# Nanobody substitutions at the surface of a DUF4433 protein

A valine in a surface loop was the most distinctive residue of the site, touched by the framework, CDR1 and CDR3 of the starting nanobody. It belonged to the target, a DUF4433 domain-containing protein from Bacteroidota, whose sequence here may cover only one domain.

Target sequence: MPLRLFHISEQPGIELFEPRPSPSVFEQIEDDVVFAISDRLLHNYLLPRECPRVTYYASANTSAADKAKFWGSSNAHYIITVERAWYQRVADTTLYCYEFPTDNFTIIDECAGYYVSYLSVEPIAERVISNPITEILKGNVELRFTPNLKELAAAVANSTLNFSLIRMRNAL

Starting nanobody: QLQLVESGGGLVQAGGSMRLSCAASRNIEDFALGWHRQAPGKQRELVAKIVVDIETLADSVKGRFTISRDNTKNTVYLQMNSLKVEDTAVYYCAATDFQTHRTYWGQGTQVTVSS

Co-folded model of the target and the binder:
Amino acid sequence: MPLRLFHISEQPGIELFEPRPSPSVFEQIEDDVVFAISDRLLHNYLLPRECPRVTYYASANTSAADKAKFWGSSNAHYIITVERAWYQRVADTTLYCYEFPTDNFTIIDECAGYYVSYLSVEPIAERVISNPITEILKGNVELRFTPNLKELAAAVANSTLNFSLIRMRNAL
Amino acid sequence: QLQLVESGGGLVQAGGSMRLSCAASRNIEDFALGWHRQAPGKQRELVAKIVVDIETLADSVKGRFTISRDNTKNTVYLQMNSLKVEDTAVYYCAATDFQTHRTYWGQGTQVTVSS
Repeated sequence: MPLRLFHISEQPGIELFEPRPSPSVFEQIEDDVVFAISDRLLHNYLLPRECPRVTYYASANTSAADKAKFWGSSNAHYIITVERAWYQRVADTTLYCYEFPTDNFTIIDECAGYYVSYLSVEPIAERVISNPITEILKGNVELRFTPNLKELAAAVANSTLNFSLIRMRNAL
Repeated sequence: QLQLVESGGGLVQAGGSMRLSCAASRNIEDFALGWHRQAPGKQRELVAKIVVDIETLADSVKGRFTISRDNTKNTVYLQMNSLKVEDTAVYYCAATDFQTHRTYWGQGTQVTVSS
């Protein structure tokens, strides 16, 4: 499958994405960037920007014990957990998925699927996502709603899983 | 680039207390934070870790050490009580980015516990 790169925004009609300071610290990045996510992990971003989420999937390094602990009887490939207090806001949010040309993008994190460009990017397509939950569930993804995330985040951070912990400052 | 600078180490008598500080060069809210130590000739080992506000401690320090953070000062602390000679080591601050999983290390601070 050819590489496809995307950027999720709550703002429609963006014609140019300009480099901005990285919110995450990367050893190889000291300059402003435009971030993109690969198709494989796009589902982690189909939520309101400020929605805290714990996301994970198994890798070759994931222990059988961790697989059992974090999946139980689930057969999903990817798991996303958010707090149940966010359900209505997620359901009511419209997102805009911008597809980027792959020129000038470099992979910076294989586990999280992050790509960066040091140049401004003109999207080649814009798609409206009127129902983020429906869009997430098109993939092999289980979306879980839990009362709070902090204990799960700590358990996942101490595991053998591939994971991303996003906006955890907003968790209960 | 995240830089971490430890302070507060030094010489302390067994049974005493000491607090280590680790100043970060930027906001640390989206990092798992920890303290590791390395005694001469031994492997570096985890001492304490804090994810959001959930603390994990090594069995050897449980009940004696506490990890905490102050996000407004971009600082993480290790409070060490009831110190033992076995706690003698270089202590390293660590920060792991929640999204990238990259870990950043401080330069280390020496803690020496005398009998």

All structures were predicted, and every judgment of binding was computed from their interfaces rather than measured. Residues were numbered sequentially along each chain, without an antibody numbering scheme.

Beyond that valine, V25, the site included a target helix spanning K150 to N158, covered by CDR2, and a strand from F163 to L165, met by CDR3. Each variant was made from the best design so far, the incumbent, and compared with it. All substitutions were in the binder.

## The helix and the V25 loop

With F31L/V51T, predicted affinity fell, and the starting design was retained. Binder F31 in CDR1 had rested against target V25, while V51 in CDR2 had covered the target's A153, A154 and A157. The variant could not be placed reliably, so its contacts were unknown. A hydroxyl may have suited the nonpolar alanine patch poorly, or leucine may have replaced the ring inadequately.

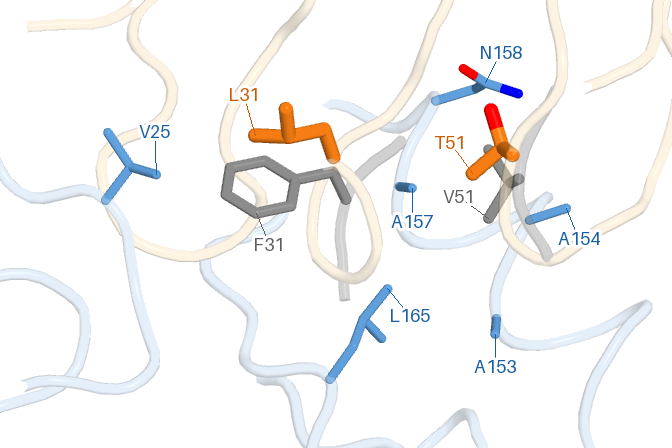
V51T and F31L are shown with target V25, A153, A154 and A157, with old side chains in gray, new ones in orange and target residues in blue. The close-ups each come from a single predicted structure, whose polar contacts are dashed; the text counts only contacts that most of the models share.

D53E/Y104A ranked about level with the incumbent and was not adopted. Glutamate at binder position 53 preserved the packing and salt bridge with target K150. In CDR3, Y104 had lain against target V25 and hydrogen-bonded to its backbone, whereas alanine only grazed target E27. Binder H101 gained a hydrogen bond to target D109. The tyrosine's contacts were apparently either dispensable or offset by the other changes.

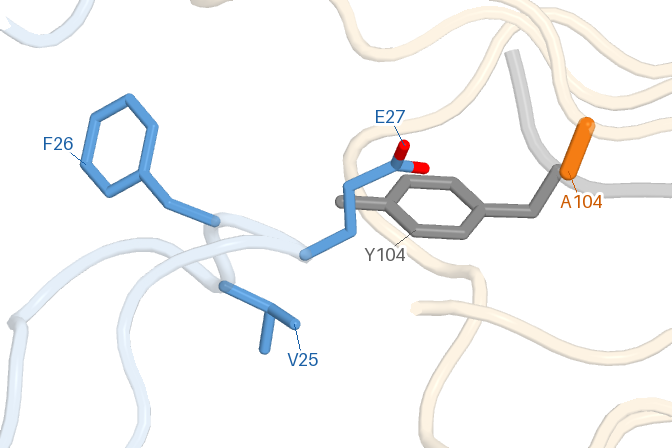
Y104A is shown beside target V25, F26 and E27.

## CDR3 along the target strands

The D53E/F98D variant was computed to be strongly unfavorable and was discarded. Binder F98 had nestled against target L165 and M168, with a hydrogen bond between its backbone and that of L165. No dependable arrangement emerged for the variant. Placing a carboxylate against those nonpolar side chains was a plausible cost, especially as D53E had appeared in a neutral variant, but F98D was not tested alone.

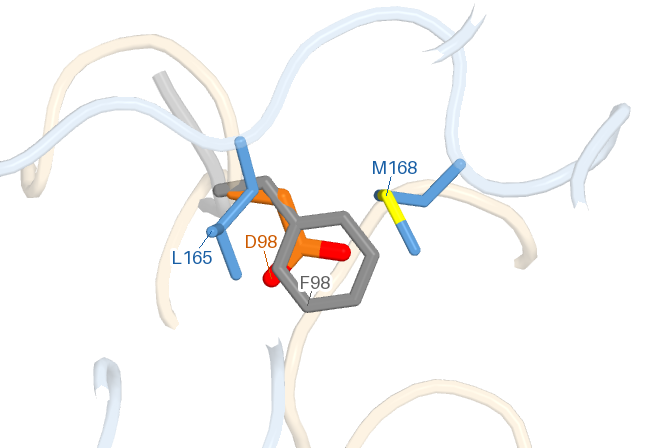
F98D is shown with target L165 and M168.

I54L/F98Y ranked lower, leaving the incumbent in place. Binder I54 had lain along the target helix at K150, E151 and A154, and the variant gave no trustworthy pose for comparison. Both substitutions were conservative, one moving a branch point and the other adding a hydroxyl to the ring that had faced target L165 and M168. At least one of these sites therefore seemed sensitive to small changes in shape or polarity.

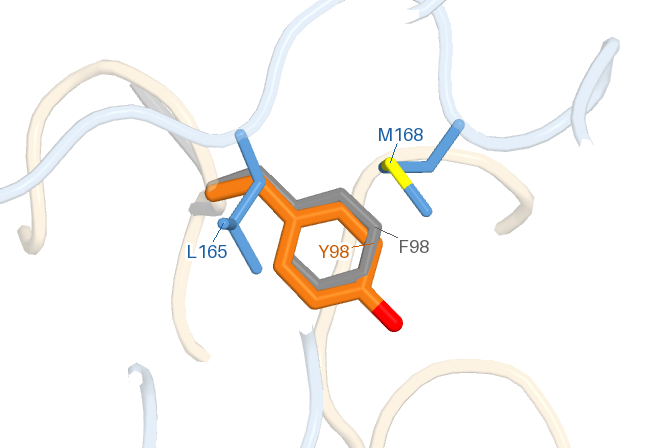
F98Y appears next to target L165 and M168.

For H101Y/Y104M, predicted affinity fell, and neither substitution was kept. Binder H101 had touched target C111 and F163 and hydrogen-bonded to the F163 backbone. Tyrosine retained only the packing against F163, while M104 made no stable contact in place of those with target V25. These losses may have outweighed a new backbone hydrogen bond between binder Q99 and target S164, although removal of Y104 had been tolerated in another pairing.

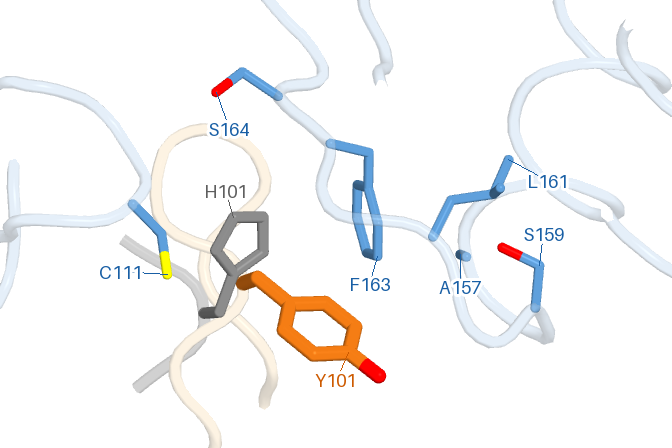
H101Y is shown among target residues including C111, L161, F163 and S164.

The single substitution Q99I ranked far higher and became the incumbent. Glutamine at this CDR3 position had leaned on target I166, whereas isoleucine lay against target Y114. The gain belonged to this substitution alone. A compact, branched hydrocarbon probably suited the aromatic surface, and it would avoid the cost of stripping water from an amide.

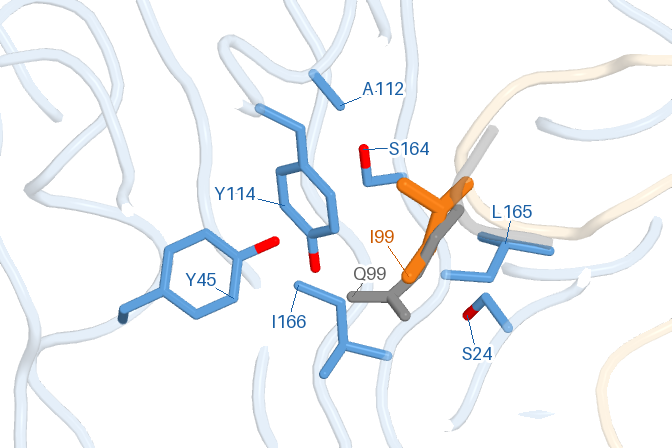
Q99I is shown with target A112, Y114, S164 and I166.

## CDR1 and CDR3 around V25

With F31Y/T96S, predicted affinity rose, and both substitutions were carried forward. Binder Y31 rested on target V25 as phenylalanine had, and position 96 made no lasting target contact before or after. The new contacts lay elsewhere: binder L2 formed a backbone hydrogen bond with target E27, binder Y104 also met E27, and binder I99 reached target F26. The pair may have adjusted how the nanobody sat against this loop, but their contributions could not be separated.

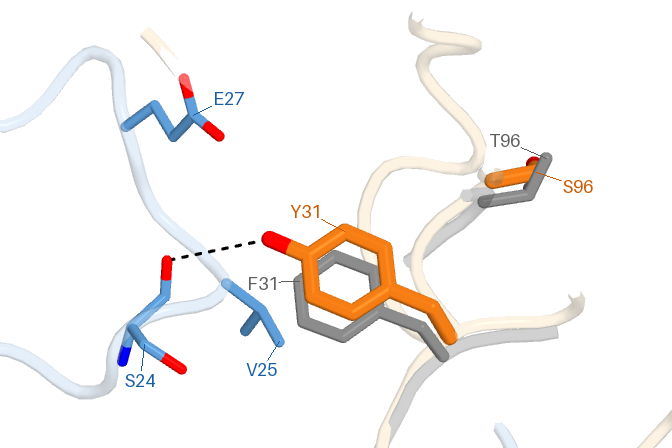
F31Y and T96S are shown with target S24, V25 and E27.

Y31N/D97A left predicted affinity essentially unchanged, so the incumbent stood. Binder Y31 had packed against target V25 and D97 had only brushed it, and neither replacement engaged the target consistently. The hydrogen bond from binder L2 to target E27 and the contact of binder I99 with target F26 also disappeared. Their loss without a clear penalty cast doubt on those contacts as the explanation for the preceding gain.

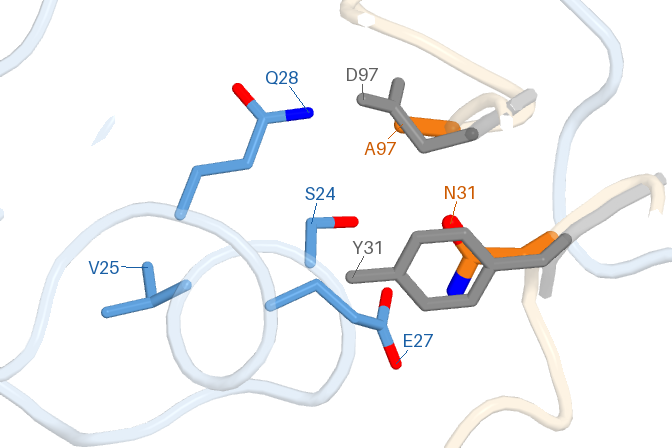
Y31N and D97A appear with target S24, V25, E27 and Q28.

## CDR2 on the helix

K49S/D53Y was computed to be unfavorable and was set aside. Binder K49 had hydrogen-bonded to target N158 and to the backbone of A157, and the shorter serine kept only the bond to N158. Tyrosine at position 53 gave up both the packing and the salt bridge with target K150. Lost reach, lost charge pairing or both could have accounted for the decline.

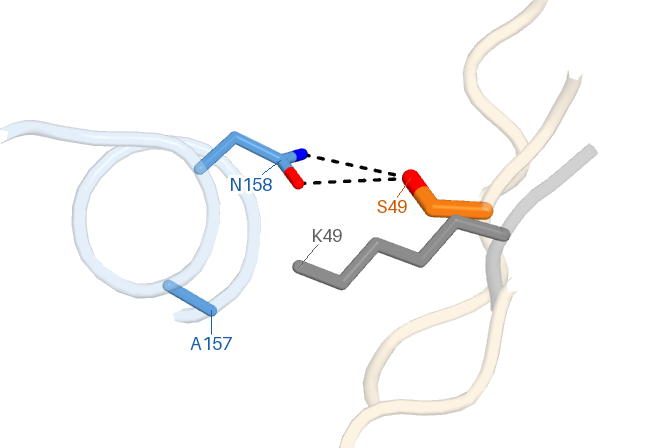
K49S is shown beside target A157 and N158.

For Y31W/V51N, predicted affinity fell sharply, and the incumbent was retained. Binder Y31 had contacted target V25 and binder V51 the helical alanines, but the variant's placement was uncertain. Both variants with a polar residue at position 51 had now ranked lower, consistent with a patch whose methyl groups offer no hydrogen-bond partner. Both also altered position 31, however, and the bulk of tryptophan could have contributed here.

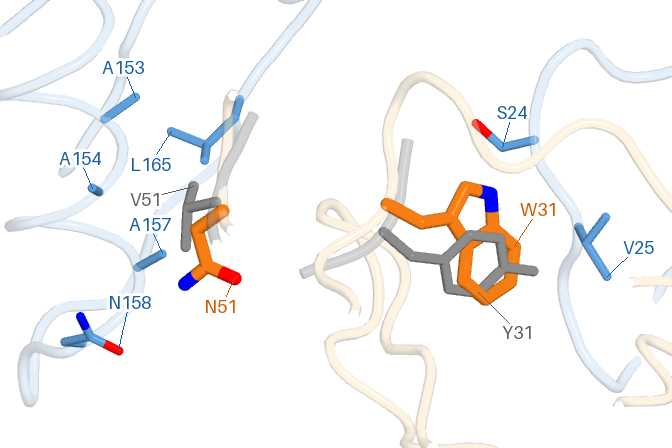
V51N and Y31W are shown with target V25, A153, A154 and A157.

T56S was computed to be roughly neutral and was not carried forward. In the incumbent, binder T56 hydrogen-bonded to target N158, whereas serine made only glancing contact despite retaining a hydroxyl. That bond appeared to add little to predicted affinity.

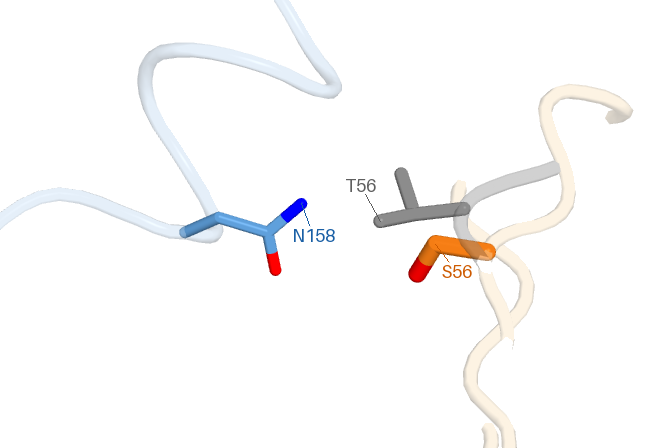
T56S appears next to target N158.

## CDR3 and the neighboring loops

The L57Y/F98G variant ranked lower and was dropped. Binder position 57 had no persistent target contact with either side chain. G98 formed a backbone hydrogen bond with target L165 but had no side chain to cover L165 and M168. Every variant that replaced F98, whether with aspartate, tyrosine or glycine, had thus ranked lower. This suggested a preference for a nonpolar ring, although each carried a second substitution.

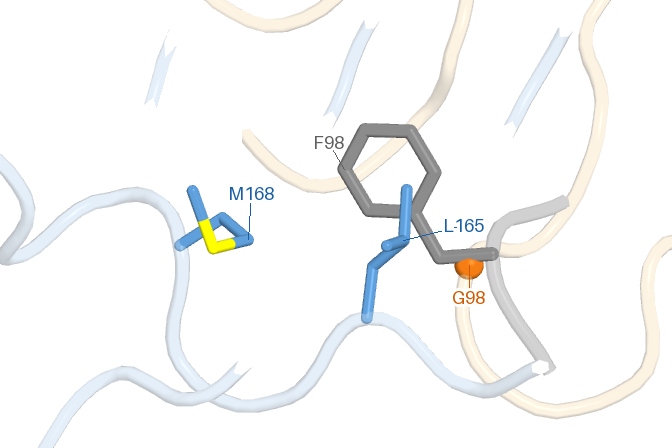
F98G is shown with target L165 and M168.

E55P/D97G was computed to be favorable and became the incumbent. Binder position 55 made no steady contact as either glutamate or proline, and glycine at 97 removed only a marginal touch on target V25. The contacts did not explain the gain. Proline restricts the backbone, glycine frees it, and together they removed two negative charges, so an effect on loop shape or electrostatics was possible.

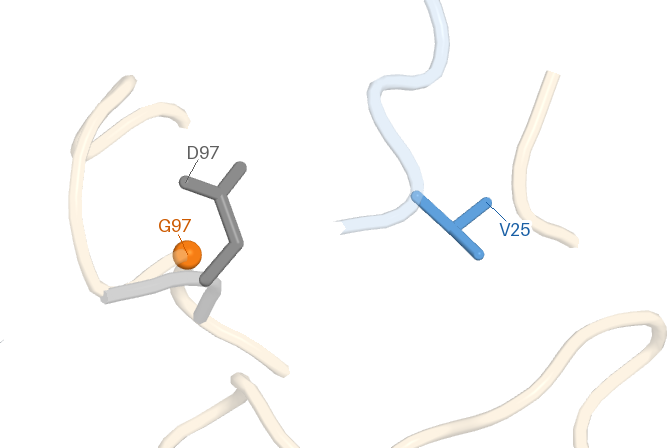
D97G is shown near target V25.

D30W/I99Y ranked far lower, and the incumbent stayed. Binder D30, salt-bridged to target R169 in the starting design, by now only skimmed target P23 and S24, while W30 lay against V25. Binder Y99 kept isoleucine's contacts with target F26 and Y114 and added V25, D109, A112 and S164. Elsewhere, binder E29 lost target R169, binder T100 lost target F26, and the hydrogen bond from binder H101 moved from the target backbone at F163 to L161. The larger rings may have displaced their neighbors, so that wider contact locally meant a poorer fit overall.

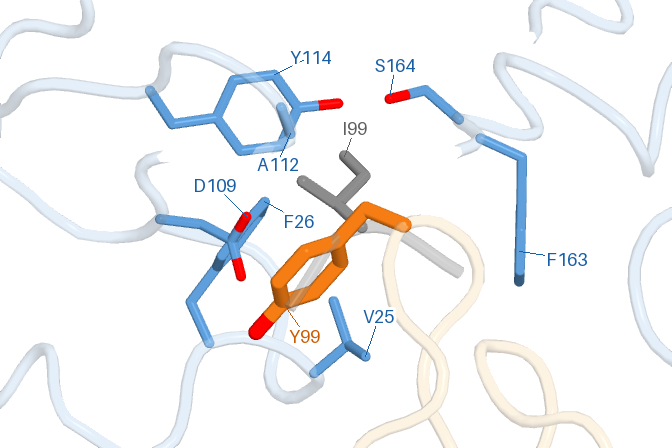
I99Y is shown among target V25, F26, D109, A112, Y114 and S164.

With D30N, predicted affinity held about steady, and the substitution was not adopted. Asparagine settled against target V25, replacing the aspartate's faint contacts with P23 and S24. Exchanging the negative charge for this contact seemed to matter little in this background.

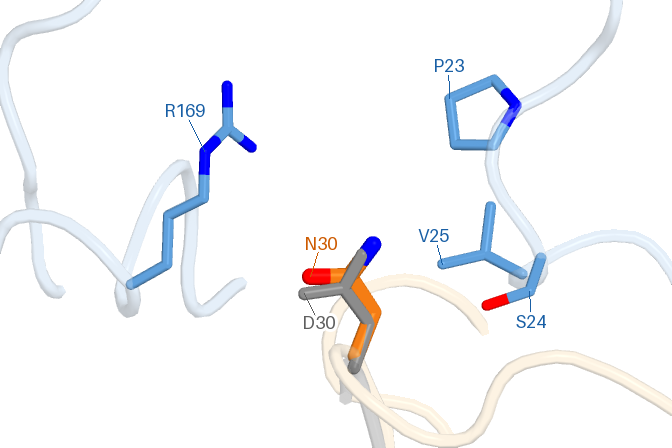
D30N appears with target P23, S24, V25 and R169.

## The interface as a whole

The best design carried F31Y/E55P/T96S/D97G/Q99I. It ranked far higher than the starting nanobody, and its interface was predicted with confidence.

Final nanobody: QLQLVESGGGLVQAGGSMRLSCAASRNIEDYALGWHRQAPGKQRELVAKIVVDIPTLADSVKGRFTISRDNTKNTVYLQMNSLKVEDTAVYYCAASGFITHRTYWGQGTQVTVSS

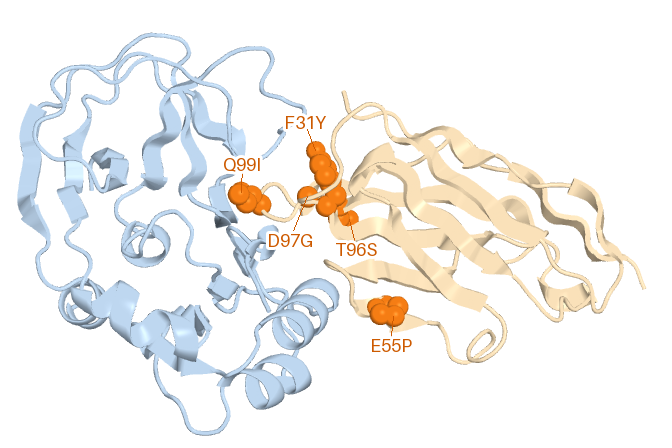
The final complex is shown with the target in pale blue, the binder in pale orange and side chains that differ from the start as orange spheres.

The predictions most clearly favored a compact hydrophobic residue at binder position 99, where isoleucine met target F26 and Y114. Paired substitutions gave less direct support for keeping F98 against target L165 and M168, and H101 bonded to the backbone of target F163. Along the target helix, the favored designs had nonpolar, branched V51 and I54, a long hydrogen-bond donor at 49 reaching target A157 and N158, and an acidic residue at 53 opposite target K150.

F31Y/T96S and E55P/D97G were favored as pairs, although the substituted residues gained no direct contacts when introduced. Binder positions 30, 31, 56, 97 and 104 each tolerated at least one change. The predictions argued against variants that put polar groups on the alanine patch, replaced F98 or H101, stripped the polar contacts of binder K49 and D53, or introduced large aromatic rings at 30 and 99 together.